Designing an antibody against ribosomal protein eL30

The surface this antibody covers is made of two helical stretches and the loops beside them, where tyrosines and aliphatic side chains lie among charged ones. It belongs to eL30, a protein of the large ribosomal subunit from Thermoprotei. All structures and effects described here come from computer prediction, and none has been measured.

The target: MSSKTVSLDDEIRLLIKTGKVIIGAKRAVRALKIGKAKGVVIADKIPPWIEGDVLYYAKLGGVKVIRYGKTSYELGTTCGKPFPISTIAILDPGESRLLEEGE

The starting antibody Fv: VH: EVQLQESGPSLVKPSQTLSLTCSVTGVSVTSAQLNWIRKFPGNKFEYMGYINSGGSISYNPSLKSRISFTRDTSKNQFYLKLNSVTTEDTATYYCAIVLGGIWGAGTTVTVSS VL: DVVMTQSPVSLPVSLGDQASISCRSSQSLVDSDGFTLLHWFLQKPGQSPKLLIYKASTRESGVPDRFSGSGSGTDFTFKISRVEAEDLGVYFCFQILKTPFTFGGGTKLEIK

Backbone model:
């Protein structure tokens, strides 16, 4: 099987195109709390109380945390949104490989 | 809106099996960690256990010989069976998604001959 | 099992008073990542339990800021800065660090 080299931005674009997500910190944390989320993406330099809740509930639910490594402005742009995005809950990864083993 | 609703008999005779149903709306039973918790007369809660989204179960050791959890994904229901009940099993039984702060209204079960 | 000791058992107050409830655990509730795995919830007669505080000090969404929690390790305090009639009921602490999860004995908040 040939491997694909795909940037994190491309994996996120594929997630948005082919999968199901919840965008926004409050809604994403609620999805983690109830068990709907299969993974979560967080931007860099987000408010500590948001990061704390995401990490807490992801740990308790056994949910993978994907650190975007860039700002919420950049994550918003990658998602095709005219606003910054701190947090994305992944309900269905679609064709994206974000939730596969490895980093 | 996630909601939980317990149902089952209100009266069970000693030595019988108590069977309760948690009907779940707003989330799949396979996408949540579902818990059974009971409250005895006198405001004493006892945690009975959970089933996580992947189907792994944890029971309270005090109940492990008598208790089982199952799920039915087609009906979106979560079940409790408690064998060999005594009057000390008289309680209000709740299903809950503890991390989400979501509890059912509870169902009161009396064990009496 | 982790033993949770809650006091007082009954707390009579006048409306507008501050209320303070204590909860003590038989072992630390701090996990390996530094989170404190203690909840506070309220149950009013005939109603479902309502989560008020998680991680010992973080208010659940929609919970008024007159409710607060504090403490770490084994000693925890829950406070209401100004009691309102809608706050009456039985308050419980609840640990979720180690199965089986365990509860305090409850504190009944009632009007004098």
């Amino acid at each position: 099987m040939s491997s694909k080299t795909v940037s994190l931005d491309d994996e996120i674009r594929l997630l948005i195109k082919t999968g199901k997500v919840i965008i926004g910190a409050k809604r994403a944390v609620r999805a983690l709390k109830i068990g709907k989320a299969k993974g979560v993406v967080i931007a860099d330099k987000i408010p500590p109380w948001i990061e704390g809740d995401v990490l807490y509930y992801a740990k308790l639910g056994g949910v993978k945390v994907i650190r975007y490594g860039k700002t919420s402005y950049e994550l918003g742009t990658t998602c095709g949104k005219p606003f910054p995005i701190s947090t994305i809950a992944i309900l269905d990864p679609g064709e994206s490989r974000l939730l596969e083993e490895g980093e | 809106e996630v909601q939980l609703q317990e149902s089952g008999p209100s009266l069970v005779k000693p030595s019988q099996t108590l069977s309760l149903t948690c009907s779940v709306t707003g989330v799949s039973v396979t996408s949540a960690q579902l818990n059974w918790i009971r409250k005895f007369p006198g405001n004493k809660f006892e945690y009975m256990g959970y089933i996580n989204s992947g189907g792994s179960i944890s029971y309270n050791p005090s109940l492990k010989s008598r208790i089982s959890f199952t799920r039915d994904t087609s009906k979106n229901q979560f079940y409790l069976k408690l064998n060999s009940v005594t009057t000390e099993d008289t309680a209000t039984y709740y299903c809950a998604i503890v991390l989400g702060g979501i509890w059912g209204a509870g169902t009161t079960v009396t064990v009496s001959s | 099992d982790v033993v949770m000791t809650q006091s007082p058992v009954s707390l009579p107050v006048s409306l507008g008073d501050q209320a303070s409830i204590s909860c003590r655990s038989s072992q630390s509730l701090v996990d390996s990542d530094g989170f404190t795995l203690l909840h506070w919830f309220l149950q009013k007669p005939g109603q479902s339990p309502k989560l008020l505080i998680y991680k010992a000090s973080t208010r659940e969404s929609g919970v008024p800021d007159r409710f607060s929690g504090s403490g770490s390790g084994t000693d925890f305090t829950f406070k209401i800065s100004r009691v309102e009639a809608e706050d009456l009921g039985v308050y419980f602490c609840f640990q979720i660090l180690k199965t089986p999860f365990t509860f305090g004995g409850g504190t009944k908040l009632e009007i004098k």

Antibody residues carry H: for the heavy chain or L: for the light, and target residues have no prefix. Numbering runs sequentially along each chain. Every design is built on, and compared with, the best so far, called the incumbent.

Weaker or stronger: the binder with H:G100N/H:I102T? Prediction: weaker. In CDR-H3, the glycine grazes K33 and the isoleucine brushes R30 and I34. With the swaps, the antibody cannot be placed reliably. Losing glycine's flexibility or isoleucine's hydrophobic bulk could be responsible.

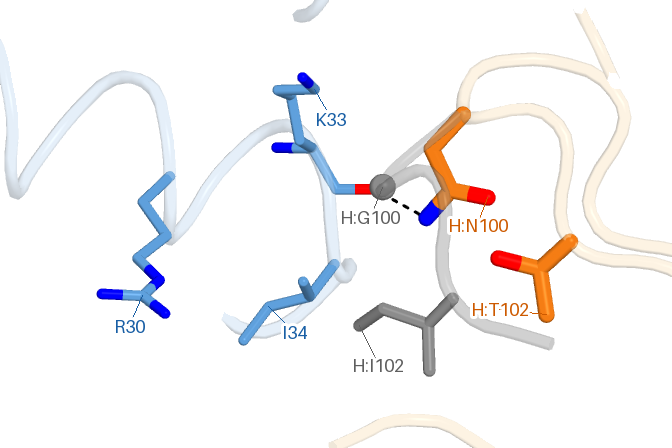
H:G100N/H:I102T near R30, K33 and I34, with old side chains gray, new ones orange and target residues blue. The close-ups each come from a single predicted structure, whose polar contacts are dashed; only those that persist from model to model count as bonds in the text.

Does L:F35V/L:K55R raise binding? Prediction: it doesn't; it lowers it. L:F35 in CDR-L1 rests against L55 and Y56, while L:K55 in CDR-L2 touches Y56 and forms a salt bridge with D53. The variant has no dependable pose. Valine gives up a ring and arginine reshapes a charge, and either might matter.

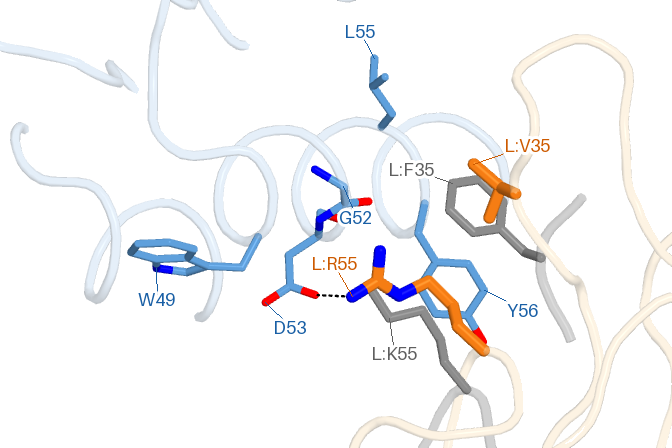
L:F35V/L:K55R with G52, D53, L55 and Y56.

Any binding penalty from H:L99Q/L:F35V? Prediction: yes, a penalty. H:L99 in CDR-H3 lies against Y57 and L60, so both swaps remove hydrophobic surface from the same target helix. That is a plausible cost, though the new contacts are too uncertain to read.

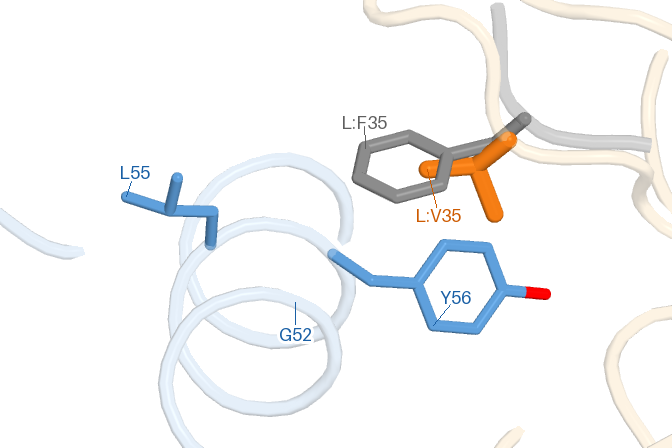
L:F35V near G52, L55 and Y56, laid onto the earlier design's pose.

Should H:L99Y be considered a downgrade? Prediction: no, an upgrade, and it becomes the incumbent. Leucine meets both Y57 and L60, whereas tyrosine keeps steady contact only with L60. A broad ring may cover that leucine better, but the contacts alone don't explain the gain.

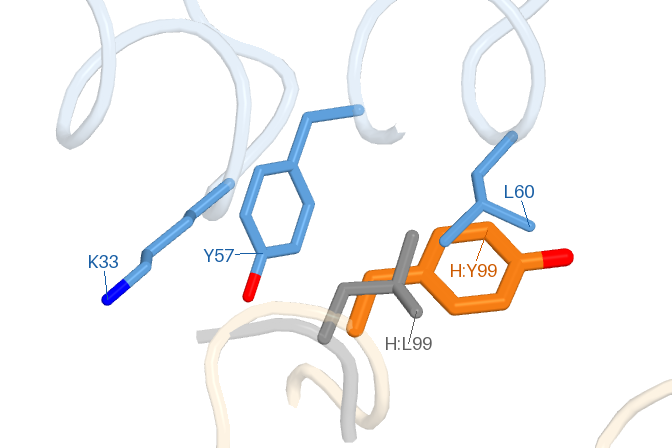
H:L99Y with K33, Y57 and L60.

Does H:S31F improve binding? Prediction: no, it makes binding worse. In the incumbent, this CDR-H1 serine skims I34, G35 and K36. With phenylalanine the docking becomes uncertain, perhaps because there is little room for a ring beside the target's loop.

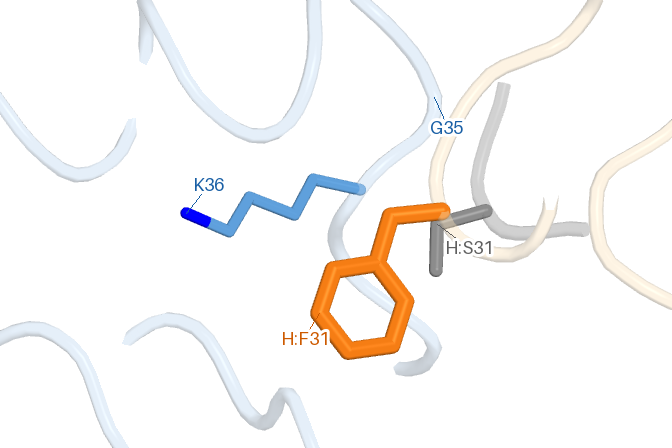
H:S31F beside G35 and K36.

Is H:Y99L/H:G101R a stronger binder? Prediction: no, a weaker one. The first swap undoes the tyrosine's advantage at L60. The second puts a long, positive side chain at a CDR-H3 position that had no steady contact. No trustworthy pose emerges, and arginine's own share is unknown.

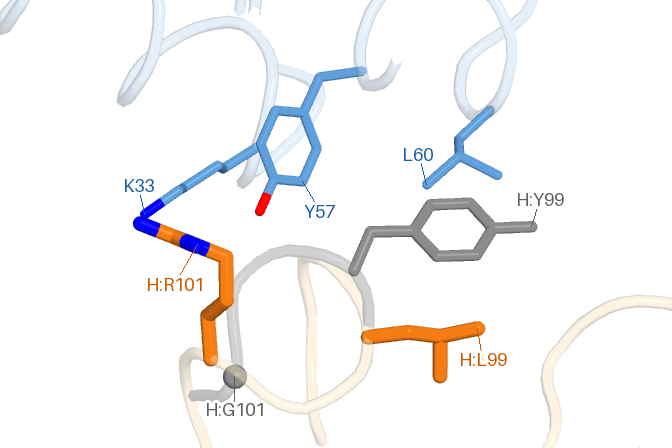
H:Y99L/H:G101R near K33, Y57 and L60, laid onto the earlier design's pose.

Weaker or stronger: the binder with L:L37F? Prediction: stronger, so the swap stays. This CDR-L1 leucine touches Y56 and L60, and phenylalanine reaches K59 as well. L:I96 in CDR-L3 also comes against L60, while L:D33 loses its nonpolar contact with K59. The ring probably fills the space over this helix more completely.

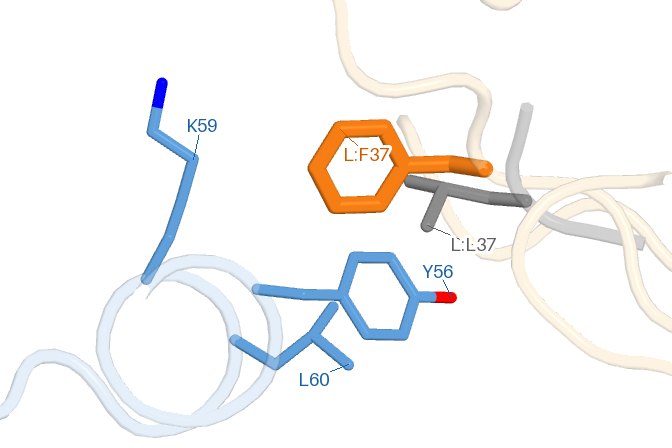
L:L37F with Y56, K59 and L60.

Does L:F35Y raise binding? Prediction: it doesn't; it lowers it sharply. The phenylalanine lies across G52, L55 and Y56, and adding just a hydroxyl leaves no convincing pose. This suggests a snug, nonpolar site where a hydroxyl finds no room or no partner.

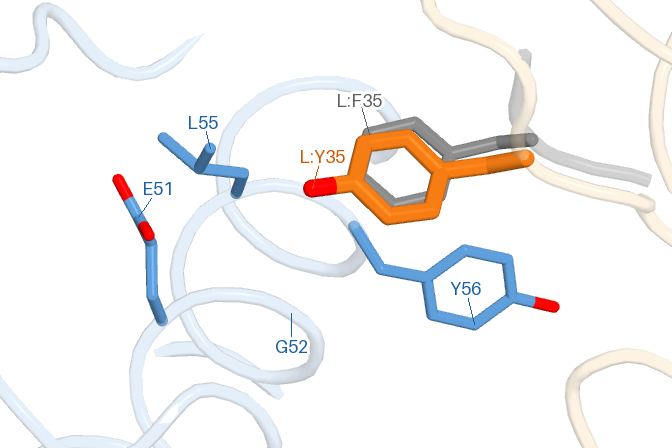
L:F35Y among E51, G52, L55 and Y56.

Any binding penalty from L:Y54F? Prediction: yes, a large one. This framework tyrosine nestles against D53, Y56 and Y57 and hydrogen-bonds to D53. Phenylalanine keeps the ring, yet the antibody no longer docks reliably. The hydroxyl's bond to the aspartate is the likely loss.

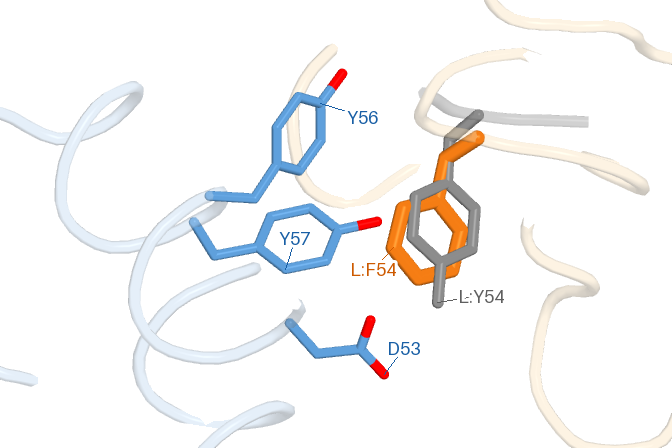
L:Y54F with D53, Y56 and Y57.

Should H:I97Y/L:F35W count as a downgrade? Prediction: yes, a steep one. H:I97 in CDR-H3 leans on I34, and L:F35 covers G52, L55 and Y56. Both replacements are bulkier and could crowd their sites, but with no settled pose, neither can be singled out.

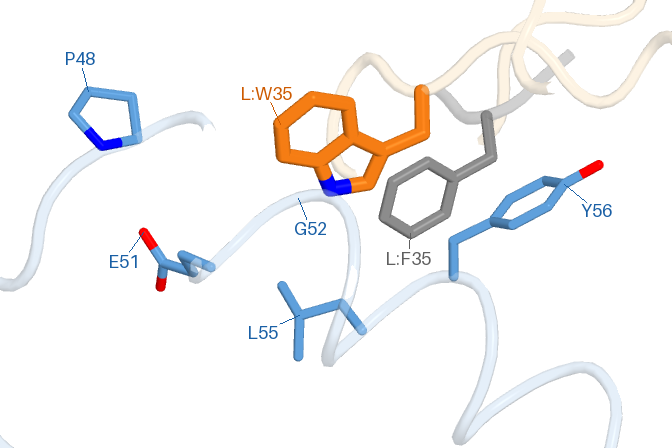
L:F35W near G52, L55 and Y56.

Does L:K55W improve binding? Prediction: no, it makes binding much worse. Lysine offers D53 a positive charge and Y56 a slender hydrocarbon chain. Tryptophan cannot form that salt bridge and needs more room, which may be why its placement is unresolved.

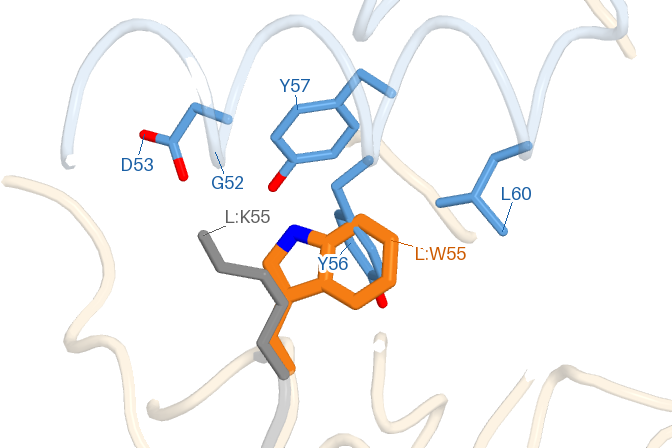
L:K55W near D53, Y56 and Y57, laid onto the earlier design's pose.

Is H:S53K/L:T36I a stronger binder? Prediction: yes, stronger, and both swaps carry forward. In CDR-H2, lysine reaches the backbone of G61 with a hydrogen bond, where serine made no steady contact. In CDR-L1, isoleucine gives up threonine's faint touch on Y56. Meanwhile H:S31 loses a backbone hydrogen bond with K36, and L:F37 slips off K59. The lysine's reach may help, but neither swap is tested alone.

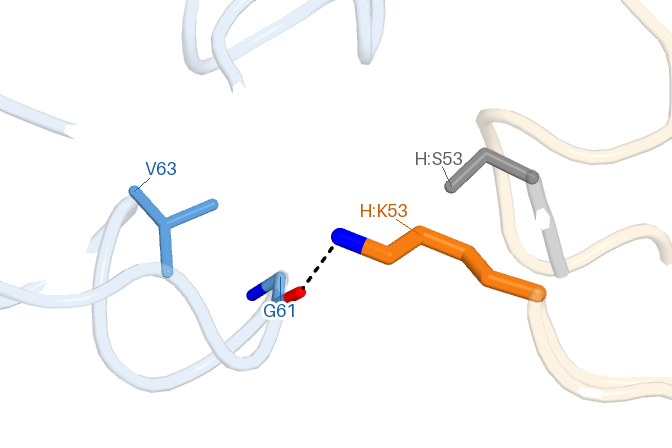
H:S53K with G61 and V63.

Weaker or stronger: the binder with H:Y99A/L:F35E? Prediction: far weaker. The swaps strip one ring from L60 and another from L55 and Y56, and the complex loses any clear arrangement. Alanine probably leaves a gap, while glutamate brings charge to a hydrophobic site.

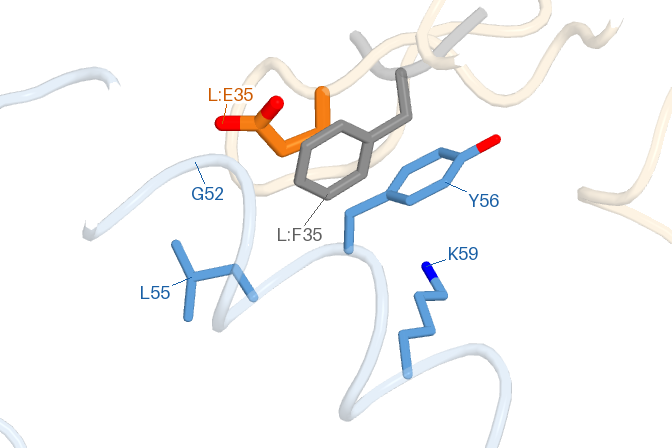
L:F35E near G52, L55, Y56 and K59.

Does H:A32S raise binding? Prediction: it does, giving a new incumbent. Alanine in CDR-H1 only grazes I34, whereas serine hydrogen-bonds to its backbone. A small hydroxyl seems well suited to the exposed backbone where this helix ends.

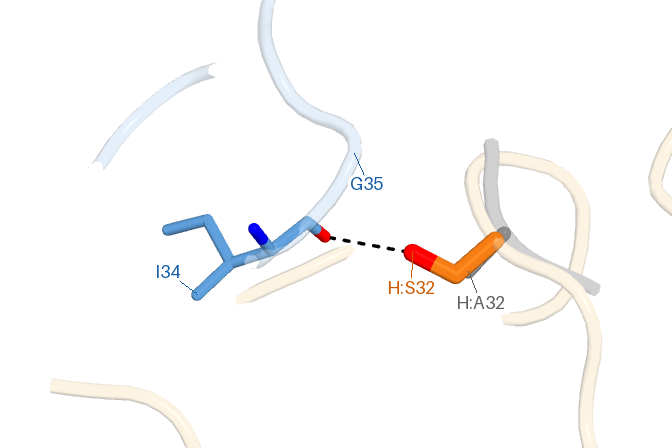
H:A32S beside I34 and G35.

Any binding penalty from H:V98T/H:G101N? Prediction: none; it's a bonus, and the pair is kept. Neither CDR-H3 position had a steady contact before. Now threonine bonds to the backbone of K33 and touches Y57, while asparagine lies against both and hydrogen-bonds to Y57. Compact polar side chains appear to fit here, though the credit cannot be divided.

The surroundings shift too. H:V27 meets G35, H:S31 bonds to its backbone, and H:I97 settles against I34. H:S32 and H:K53 lose their bonds to I34 and G61, and L:F35 loses a contact with K59.

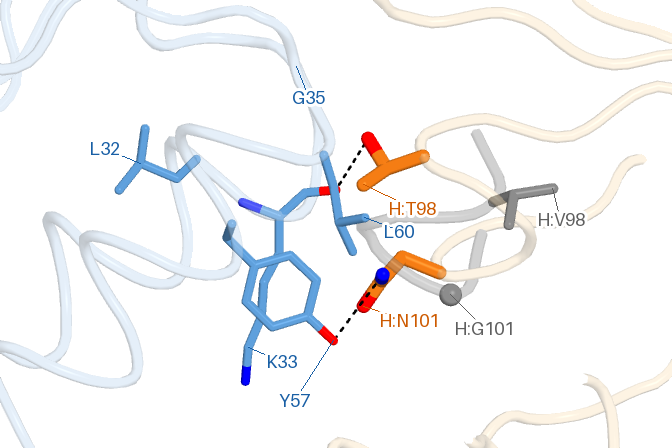
H:V98T/H:G101N with K33, Y57 and L60, the old binder laid onto the new pose.

Should L:F37W/L:E60D be considered a downgrade? Prediction: yes, a major one. Tryptophan touches Y56, K59 and L60, as phenylalanine does in the incumbent. In CDR-L2, aspartate keeps glutamate's salt bridge with K33 but loses the side-by-side packing. L:Y54 also loses a hydrogen bond to K33, while H:T98 gains contact with L60. A looser hold on K33 may contribute, but these modest changes don't fully explain so large a drop.

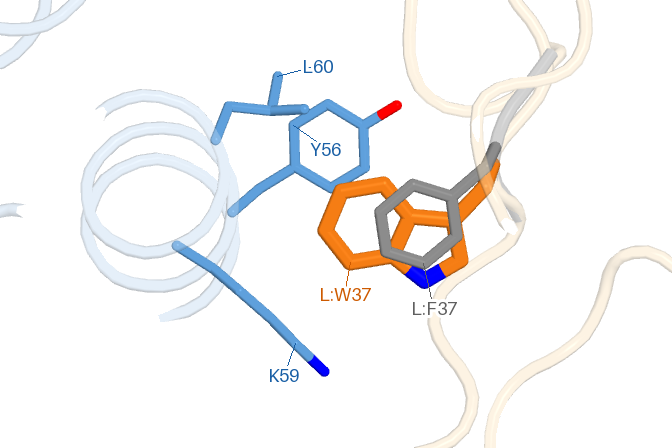
L:F37W with Y56, K59 and L60.

Does L:D33Y improve binding? Prediction: no, it's roughly neutral, and the incumbent stays. The CDR-L1 aspartate forms a salt bridge with K59, and tyrosine makes no lasting contact. The bridge may be dispensable because L:D31 also pairs with that lysine in the incumbent.

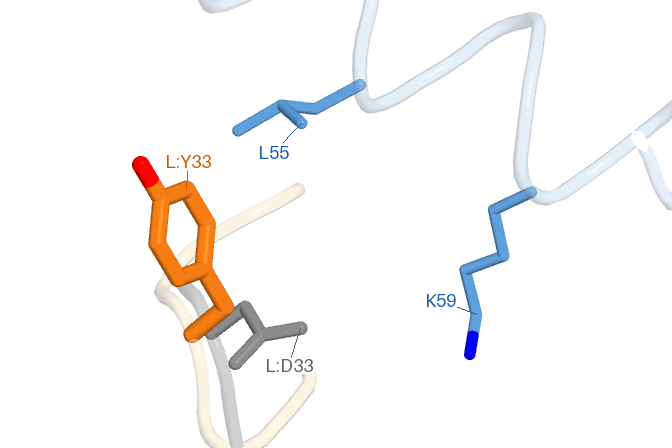
L:D33Y near L55 and K59.

The best design combines H:A32S/H:S53K/H:V98T/H:L99Y/H:G101N with L:T36I/L:L37F. It is predicted to bind far better than the start, with a confidently modelled interface.

Its sequence: VH: EVQLQESGPSLVKPSQTLSLTCSVTGVSVTSSQLNWIRKFPGNKFEYMGYINKGGSISYNPSLKSRISFTRDTSKNQFYLKLNSVTTEDTATYYCAITYGNIWGAGTTVTVSS VL: DVVMTQSPVSLPVSLGDQASISCRSSQSLVDSDGFIFLHWFLQKPGQSPKLLIYKASTRESGVPDRFSGSGSGTDFTFKISRVEAEDLGVYFCFQILKTPFTFGGGTKLEIK

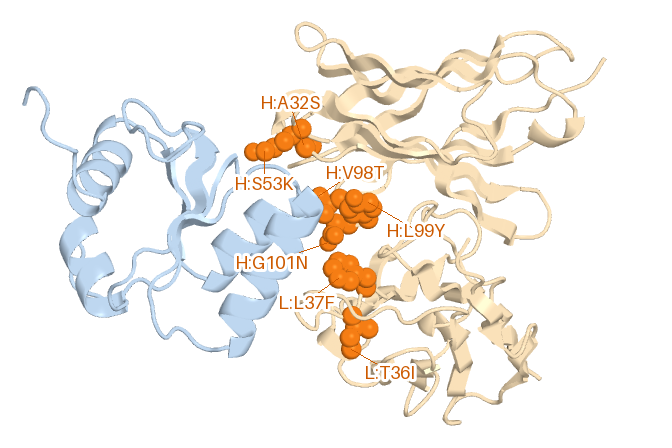
The final complex, with the target pale blue, the binder pale orange and side chains that differ from the start as orange spheres.

What does eL30 want from a binder? Over the helix bearing L55, Y56, Y57 and L60, the predictions favor aromatic rings: phenylalanine at L:35 and L:37, and tyrosine at H:99 and L:54. The choice of ring matters, since a hydroxyl is costly to add at L:35 and costly to remove at L:54. For charge partners, they favor keeping L:K55 opposite D53 and full-length L:E60 opposite K33, while L:D33 is replaceable.

Around K33, I34, G35 and Y57, they favor small hydrogen-bonding side chains at H:31, H:32, H:98 and H:101, with H:I97 and H:I102 against I34. In the final model H:S31 and H:S32 both bond to the backbone of G35, and H:K53 reaches that of K38. The predictions argue against a bulky ring at H:31 or L:55 and against replacing L:F35, as every design that does so fares worse.